Designing a minibinder against an Ignisphaera SWIM-type domain protein

Target, a SWIM-type domain-containing protein from Ignisphaera: MRFIELIDSDSGMKFYVYRGVDHDYIVSPCRMCTCKDFIVNFIGRKREYPCYHVVGFFIAIKENKIYRLYTTSDRIISVITEISYQGYSQTLRKLFKKSS

Starting binder, 63 residues: QDQDLRIAIAVVILADNFPDKGEKYRKKFKKVIKRLRKQNKDLVKRFLKYVKDNNFKLYKYFQ

Predicted complex (target, then binder):
Amino acid sequence: MRFIELIDSDSGMKFYVYRGVDHDYIVSPCRMCTCKDFIVNFIGRKREYPCYHVVGFFIAIKENKIYRLYTTSDRIISVITEISYQGYSQTLRKLFKKSS
Amino acid sequence: QDQDLRIAIAVVILADNFPDKGEKYRKKFKKVIKRLRKQNKDLVKRFLKYVKDNNFKLYKYFQ
């Protein structure tokens, strides 16, 4: 599982995605995540701590243990859209393929 | 339902990062929140409060 920072090469704008085996999640570090645990348990049931992904991303950023991918805003929007509708991003996998 | 929850969060994050596209994300947010209210009113209320309390740009659309 991987903590990924997507960076728009032109603007420097950054988005954070957790790449899982079967599911991907959009993360705003320290703030929110698209995962069910965040929404159902943290927001819905008022659990005092957020999901693993929100906390894990914050720690990974502070420890410089994130994987950085430079790309375009159009590709970033595609990744976010795919995760939103499908819970999984094929565009994200293609970005890894090109970076190797 | 899971898709609508993911869309709602994604739109909040996108609106914060693309302010010049705010009207697009506002319309999308209102539509998905309307669907979610029909399914779980209490969850939507708590989510909107969270968006407001954490100063996401879309909080101004809570009318």
């Amino acid at each position: 599982m991987r903590f990924i920072e997507l960076i728009d090469s032109d603007s420097g704008m950054k988005f954070y995605v957790y790449r899982g085996v079967d599911h991907d999640y959009i993360v705003s570090p320290c703030r929110m995540c698209t995962c069910k645990d965040f929404i159902v348990n943290f927001i819905g049931r008022k659990r005092e701590y957020p999901c693993y992904h929100v906390v894990g991303f914050f720690i990974a950023i502070k420890e410089n243990k994130i994987y950085r991918l430079y790309t375009t805003s159009d590709r970033i929007i595609s990744v976010i859209t795919e995760i939103s509708y499908q819970g999984y991003s094929q565009t994200l996998r293609k970005l890894f393929k090109k970076s190797s | 339902q899971d898709q609508d929850l993911r869309i709602a969060i994604a739109v909040v994050i996108l609106a914060d990062n693309f302010p010049d596209k705010g009207e697009k994300y506002r319309k999308k947010f209102k539509k998905v929140i309307k669907r979610l209210r029909k399914q779980n009113k209490d969850l939507v209320k708590r989510f909107l409060k969270y968006v407001k309390d954490n100063n996401f740009k879309l909080y101004k659309y809570f009318q």

The target's site is largely hydrophobic. One helical stretch supplies K36, F38, I39, F42 and I43, another supplies I77, I80, S84 and Y85, and strands add M13, F15, R31 and M32. The binder meets this surface mainly with helices 1 and 3.

All structures and binding outcomes here are computed predictions, not laboratory measurements. Each design makes one or two swaps in the template, the best binder up to that point, and is compared with it.

What does L5->W in the binder's helix 1 do? Predicted binding is much stronger, and this design becomes the template. Tryptophan rests against the target's I39, as leucine did, while binder F47 gains contact with I39 and binder I9 loses it. The broad indole ring probably covers this hydrophobic side chain more fully than leucine can.

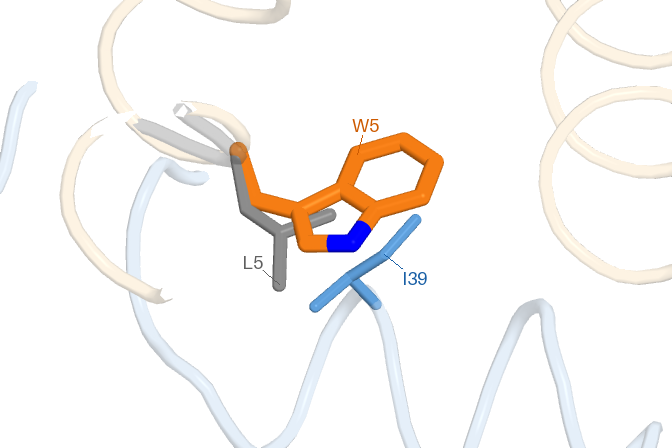
L5->W beside target I39, with the old side chain gray, the new one orange and target residues blue. In every panel, a dashed line is a polar contact in that particular model; some don't hold up in repeat predictions, and the text doesn't count them.

How does R6->Q, next along the helix, fare? Predicted binding is weaker, so R6 stays. Arginine hydrogen-bonds to the target's backbone at I83, S84 and Y85 and lies against T34, S84 and G87. Glutamine keeps the S84 bond and the T34 contact and adds a bond to target H23, but loses I83, Y85 and G87. It is likely too short, with too few donors, to replace arginine at this helix end.

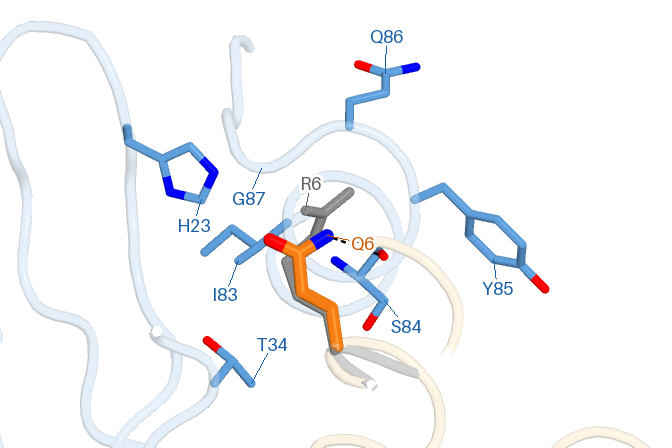
R6->Q with target H23, T34 and I83 through G87.

What comes of V12->M/N55->S, in helices 1 and 3? Predicted binding is about the same, and the template stands. Methionine meets the target's M32 just as valine does, so its extra length finds no new partner. Binder N55 only grazes target R31, and serine makes no lasting contact.

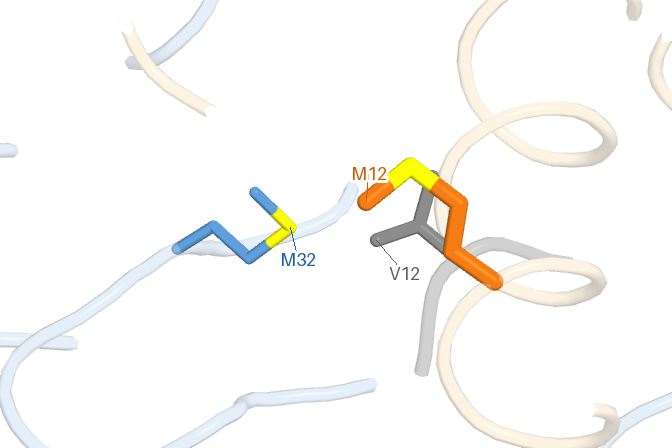
V12->M beside target M32.

What about N17->E/Y50->I, again in helices 1 and 3? The pair is predicted to diminish binding and is dropped. Glutamate keeps target F15 but loses M13. Tyrosine hydrogen-bonds to the target's R31 backbone and touches R31, M32, F38, F42 and I43, whereas isoleucine reaches only F42 and I43. Nearby contacts shift too, with binder L43 and F47 leaving target I39 and binder I9 returning to it. This design alone cannot separate the two swaps.

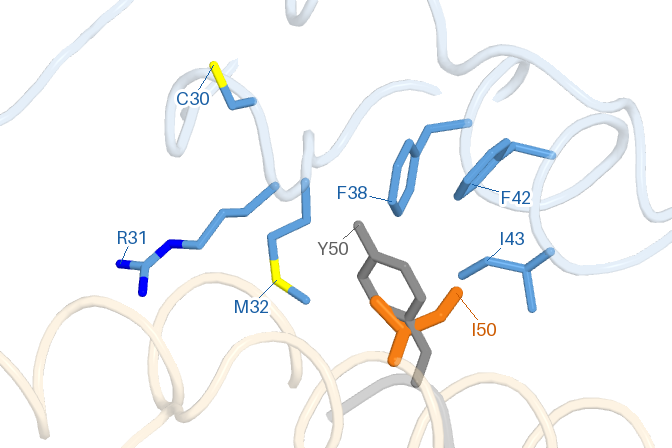
Y50->I with target R31, M32, F38, F42 and I43.

Does K21->R, in the loop after helix 1, matter? Predicted binding is essentially unchanged, and K21 remains. Both positively charged side chains merely brush the target's I77, which suggests a position at the fringe of the interface.

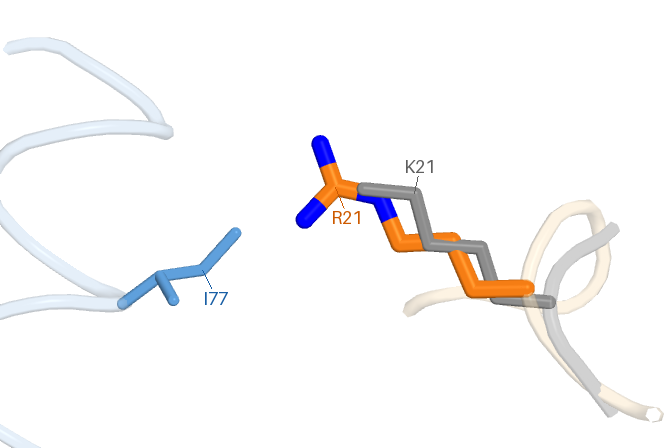
K21->R near target I77.

How does the binder take L14->I/N55->Q, in helices 1 and 3? Predicted binding holds level, so neither swap is kept. Isoleucine fits against the target's F15 and I80 like leucine, and binder I13 picks up target I26. Either branched hydrophobic shape seems to suit this spot. Glutamine, like asparagine, only skims target R31.

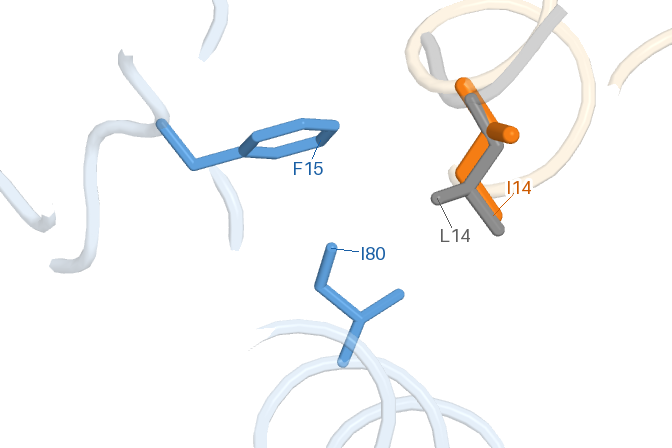
L14->I with target F15 and I80.

What follows from K28->Q in helix 2? There is no clear change in predicted binding, and the template keeps K28. Lysine hydrogen-bonds to the target's Y85, while glutamine has no persistent partner. The bond apparently contributes little, perhaps because water competes for it.

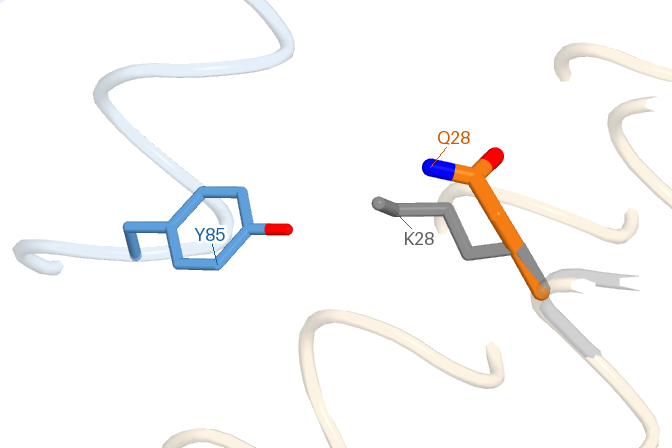
K28->Q near target Y85.

Where does D2->M/N54->T, in helices 1 and 3, lead? The pair is computed to be favorable and becomes the template. Aspartate forms a salt bridge with the target's K36; methionine gives that up but lies along both K36 and I39. At binder position 54, a backbone hydrogen bond to target R31 gives way to threonine bonding with and leaning on R31. Binder V51 gains a backbone bond to R31, while binder F47 leaves target M32 and binder F56 leaves R31 and M32. More cover for I39 or a better hold on R31 could explain the gain.

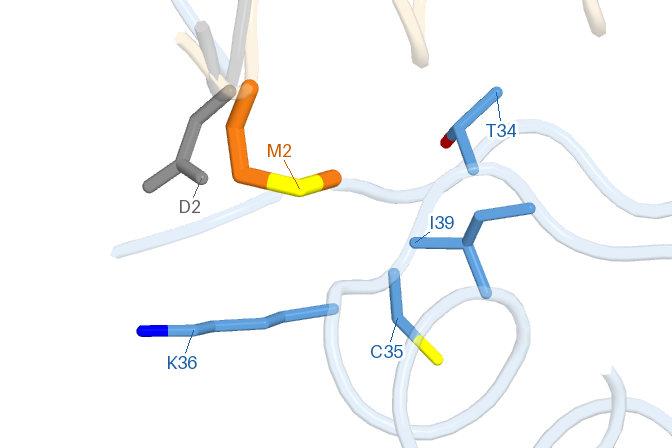
D2->M with target T34, C35, K36 and I39.

What does N17->E do by itself? Predicted binding stays much as it is, so N17 remains. Glutamate again keeps the target's F15 and loses M13. This points toward Y50->I as the source of the earlier decline, although the template has since changed.

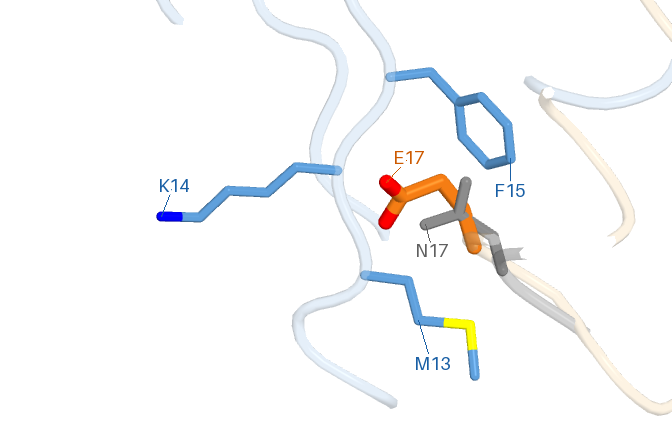
N17->E with target M13, K14 and F15.

What is the effect of Q1->N/F18->Q, at the binder's N-terminus and just after helix 1? Predicted binding is comparable, and the pair is set aside. Neither residue at position 1 engages the target. Phenylalanine touches target M13, F15 and I77, and glutamine only M13, while binder I13 gains target I26. Despite its hydrophobic partners, the F18 ring appears dispensable.

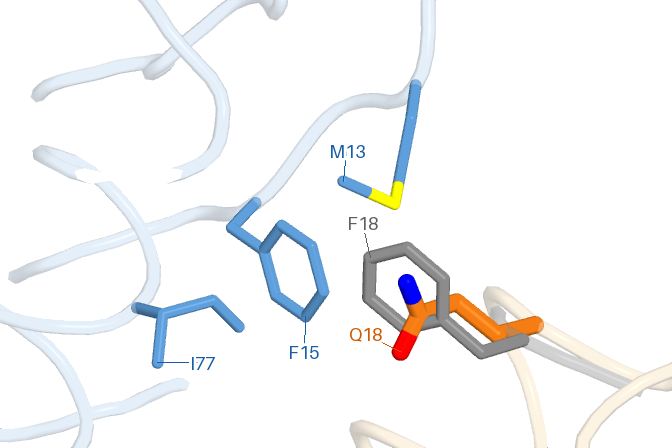
F18->Q with target M13, F15 and I77.

And Y50->E/T54->N, both in helix 3? Predicted binding is about even with the template, which stays. Glutamate touches the target's M32 and I43 but loses R31, F38 and F42. Asparagine sits against R31 without threonine's hydrogen bond. Binder V51 loses its R31 bond and binder I9 leaves target F38, while binder F56 returns to R31 and M32, possibly compensating. So position 50 does not strictly need a ring, and the contacts do not explain why this pair is tolerated when the isoleucine pair is not.

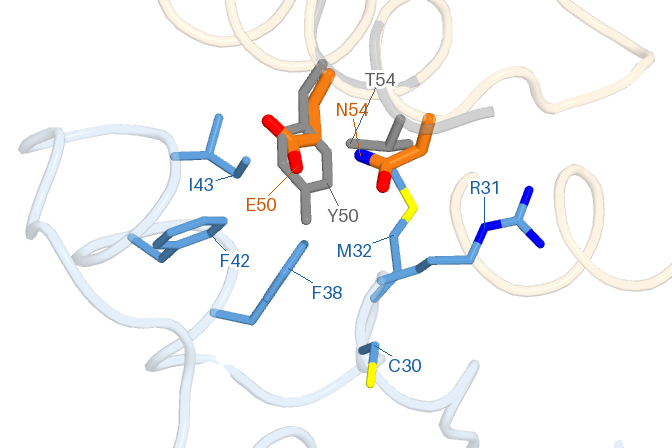
Y50->E/T54->N with target R31, M32, F38, F42 and I43.

What happens with R46->N in helix 3? The swap is computed to be neutral and is not adopted. The binder's arginine bonds to the target's G44 backbone but sits near the like charge of target K46. Asparagine removes that pairing and instead touches target I43 and bonds to its backbone, apparently an even trade.

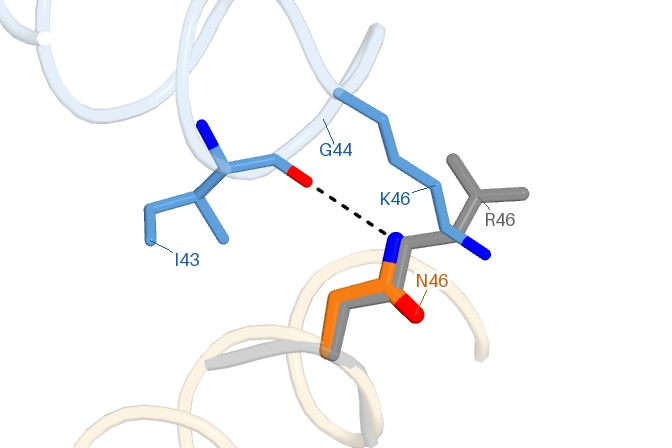
R46->N with target I43, G44 and K46.

How do the larger rings of Y50->W/Y59->W in helix 3 fare? Predicted binding scarcely moves, and both tyrosines stay. W50 keeps the bond to the target's R31 backbone and the contacts with F42 and I43, but loses M32 and F38. Binder Y59 just grazes target C30, and W59 makes no stable contact. Extra bulk finds no additional surface here.

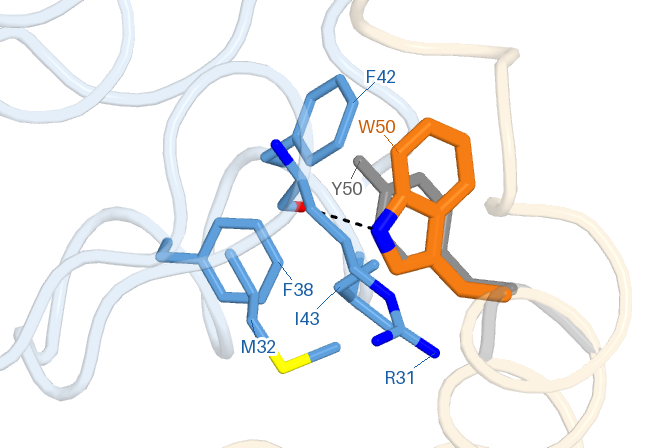
Y50->W with target R31, M32, F38, F42 and I43.

What about V12->Q/F18->Q, in helix 1 and the following loop? Predicted binding is again similar, leaving the template as it is. Q12 still meets the target's M32, presumably through its methylene groups. Q18 once more retains only target M13, and binder I13 gains target I26. Both positions seem to accept a polar side chain.

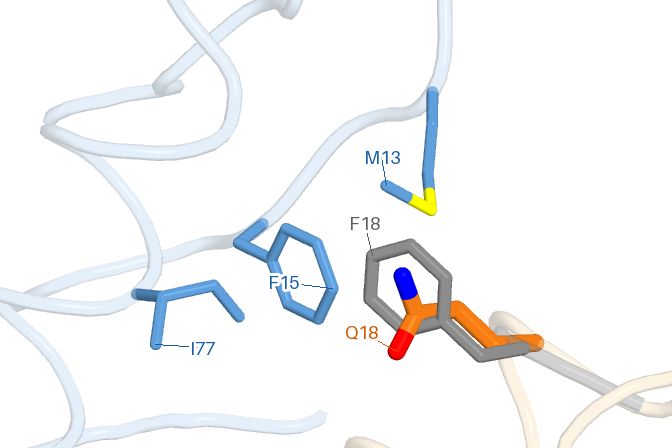
F18->Q with target M13, F15 and I77.

Does M2->L, early in helix 1, make a difference? Predicted binding shows no real shift, and M2 stays. Leucine keeps the target's K36 but does not reach I39. Methionine's contact with I39 is therefore unlikely to be the whole reason for the D2->M/N54->T gain.

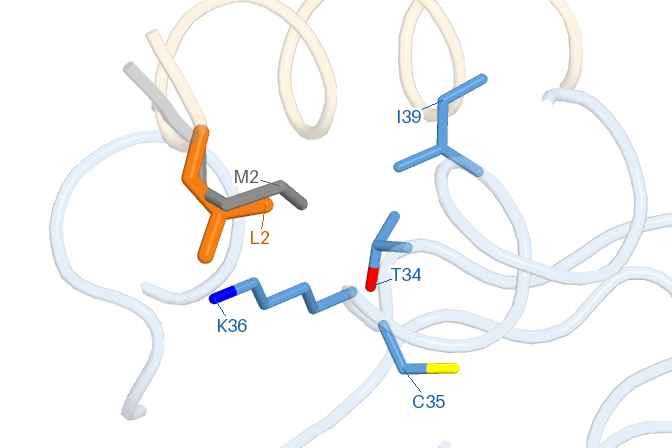
M2->L with target T34, C35, K36 and I39.

What results from L43->Y/R46->E in helix 3? The pair is predicted to leave binding about where it is, and is not carried forward. Tyrosine keeps target I39 and exchanges target I43 for V40 and G44. Glutamate loses arginine's bond to the G44 backbone, but touches target I43 and forms a salt bridge with target K46. Charge pairing at this probably exposed edge brings no evident net benefit.

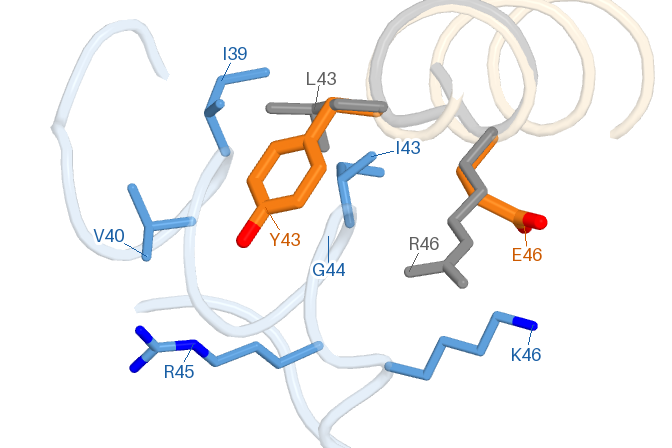
L43->Y/R46->E with target I39, V40 and I43 through K46.

How does R6->T/A10->Y in helix 1 turn out? It is computed to be unfavorable, and the template is retained. Threonine touches the target's T34 and S84 but makes none of arginine's backbone bonds. Tyrosine presses against target I26, I80 and S84, which alanine hardly reaches, yet binder Q3 loses its bond to target Y85 and binder I7 leaves S84 and Y85. Losing arginine fits the R6->Q result, though the bulky tyrosine may also push the helix away.

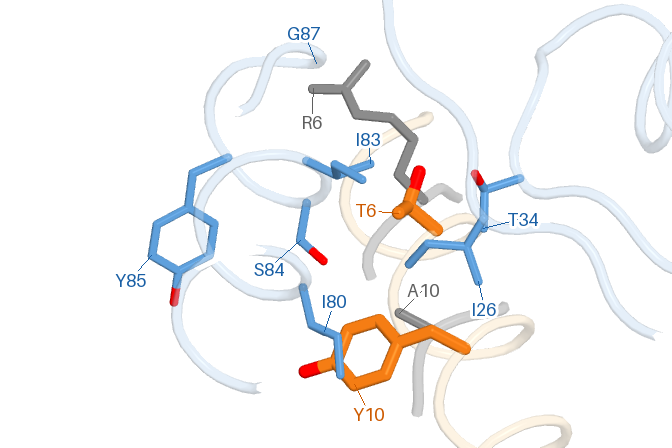
R6->T/A10->Y with target I26, T34, I80, I83, S84, Y85 and G87.

What does N17->L, at the end of helix 1, bring? Predicted binding is little changed, and N17 stays. Leucine touches the target's M13 and F15, as asparagine does. Binder D16 loses its salt bridge to target R31 and binder V51 its backbone bond to R31, which may offset any hydrophobic gain.

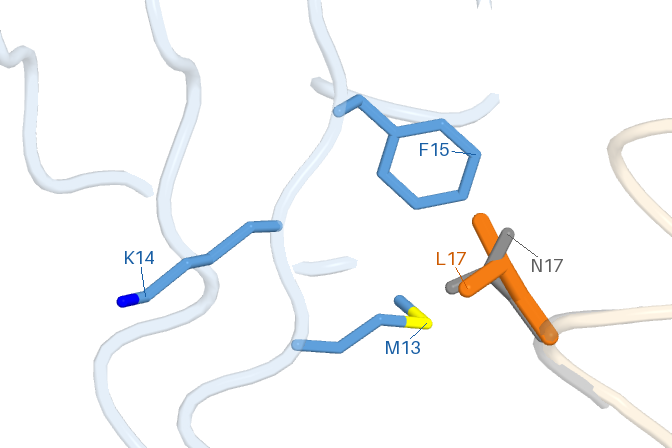
N17->L with target M13, K14 and F15.

The best design overall carries D2->M/L5->W/N54->T. Its predicted binding is much stronger than the starting binder's, and its interface is modelled with confidence.

Final binder: QMQDWRIAIAVVILADNFPDKGEKYRKKFKKVIKRLRKQNKDLVKRFLKYVKDTNFKLYKYFQ

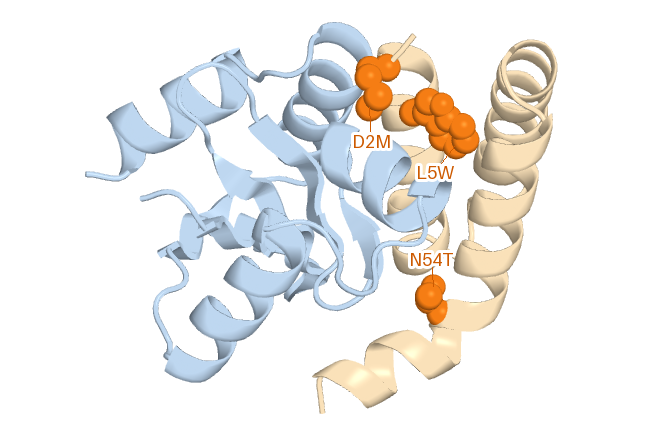
The final complex, with the target pale blue, the binder pale orange and side chains that differ from the start as orange spheres.

For this target, the predictions favor a large aromatic side chain at binder position 5, over target I39, and arginine at position 6, bonding to the target's backbone from I83 to Y85. They favor methionine or leucine at position 2, beside target K36, together with threonine at 54, beside target R31, though the gain is shown only for methionine and threonine as a pair. Binder I7, I9, I13 and L14 line the hydrophobic face, but only position 14 is varied, and it accepts isoleucine. Tyrosine at 50 spans the target's R31 to I43 surface, and the tolerated tryptophan and glutamate designs offer no gain.

Binder positions 12, 17, 18, 21, 28, 46 and 55 tolerate the swaps tried. The predictions argue against shortening R6 and, less certainly because they come in pairs, against isoleucine at 50 and tyrosine at 10.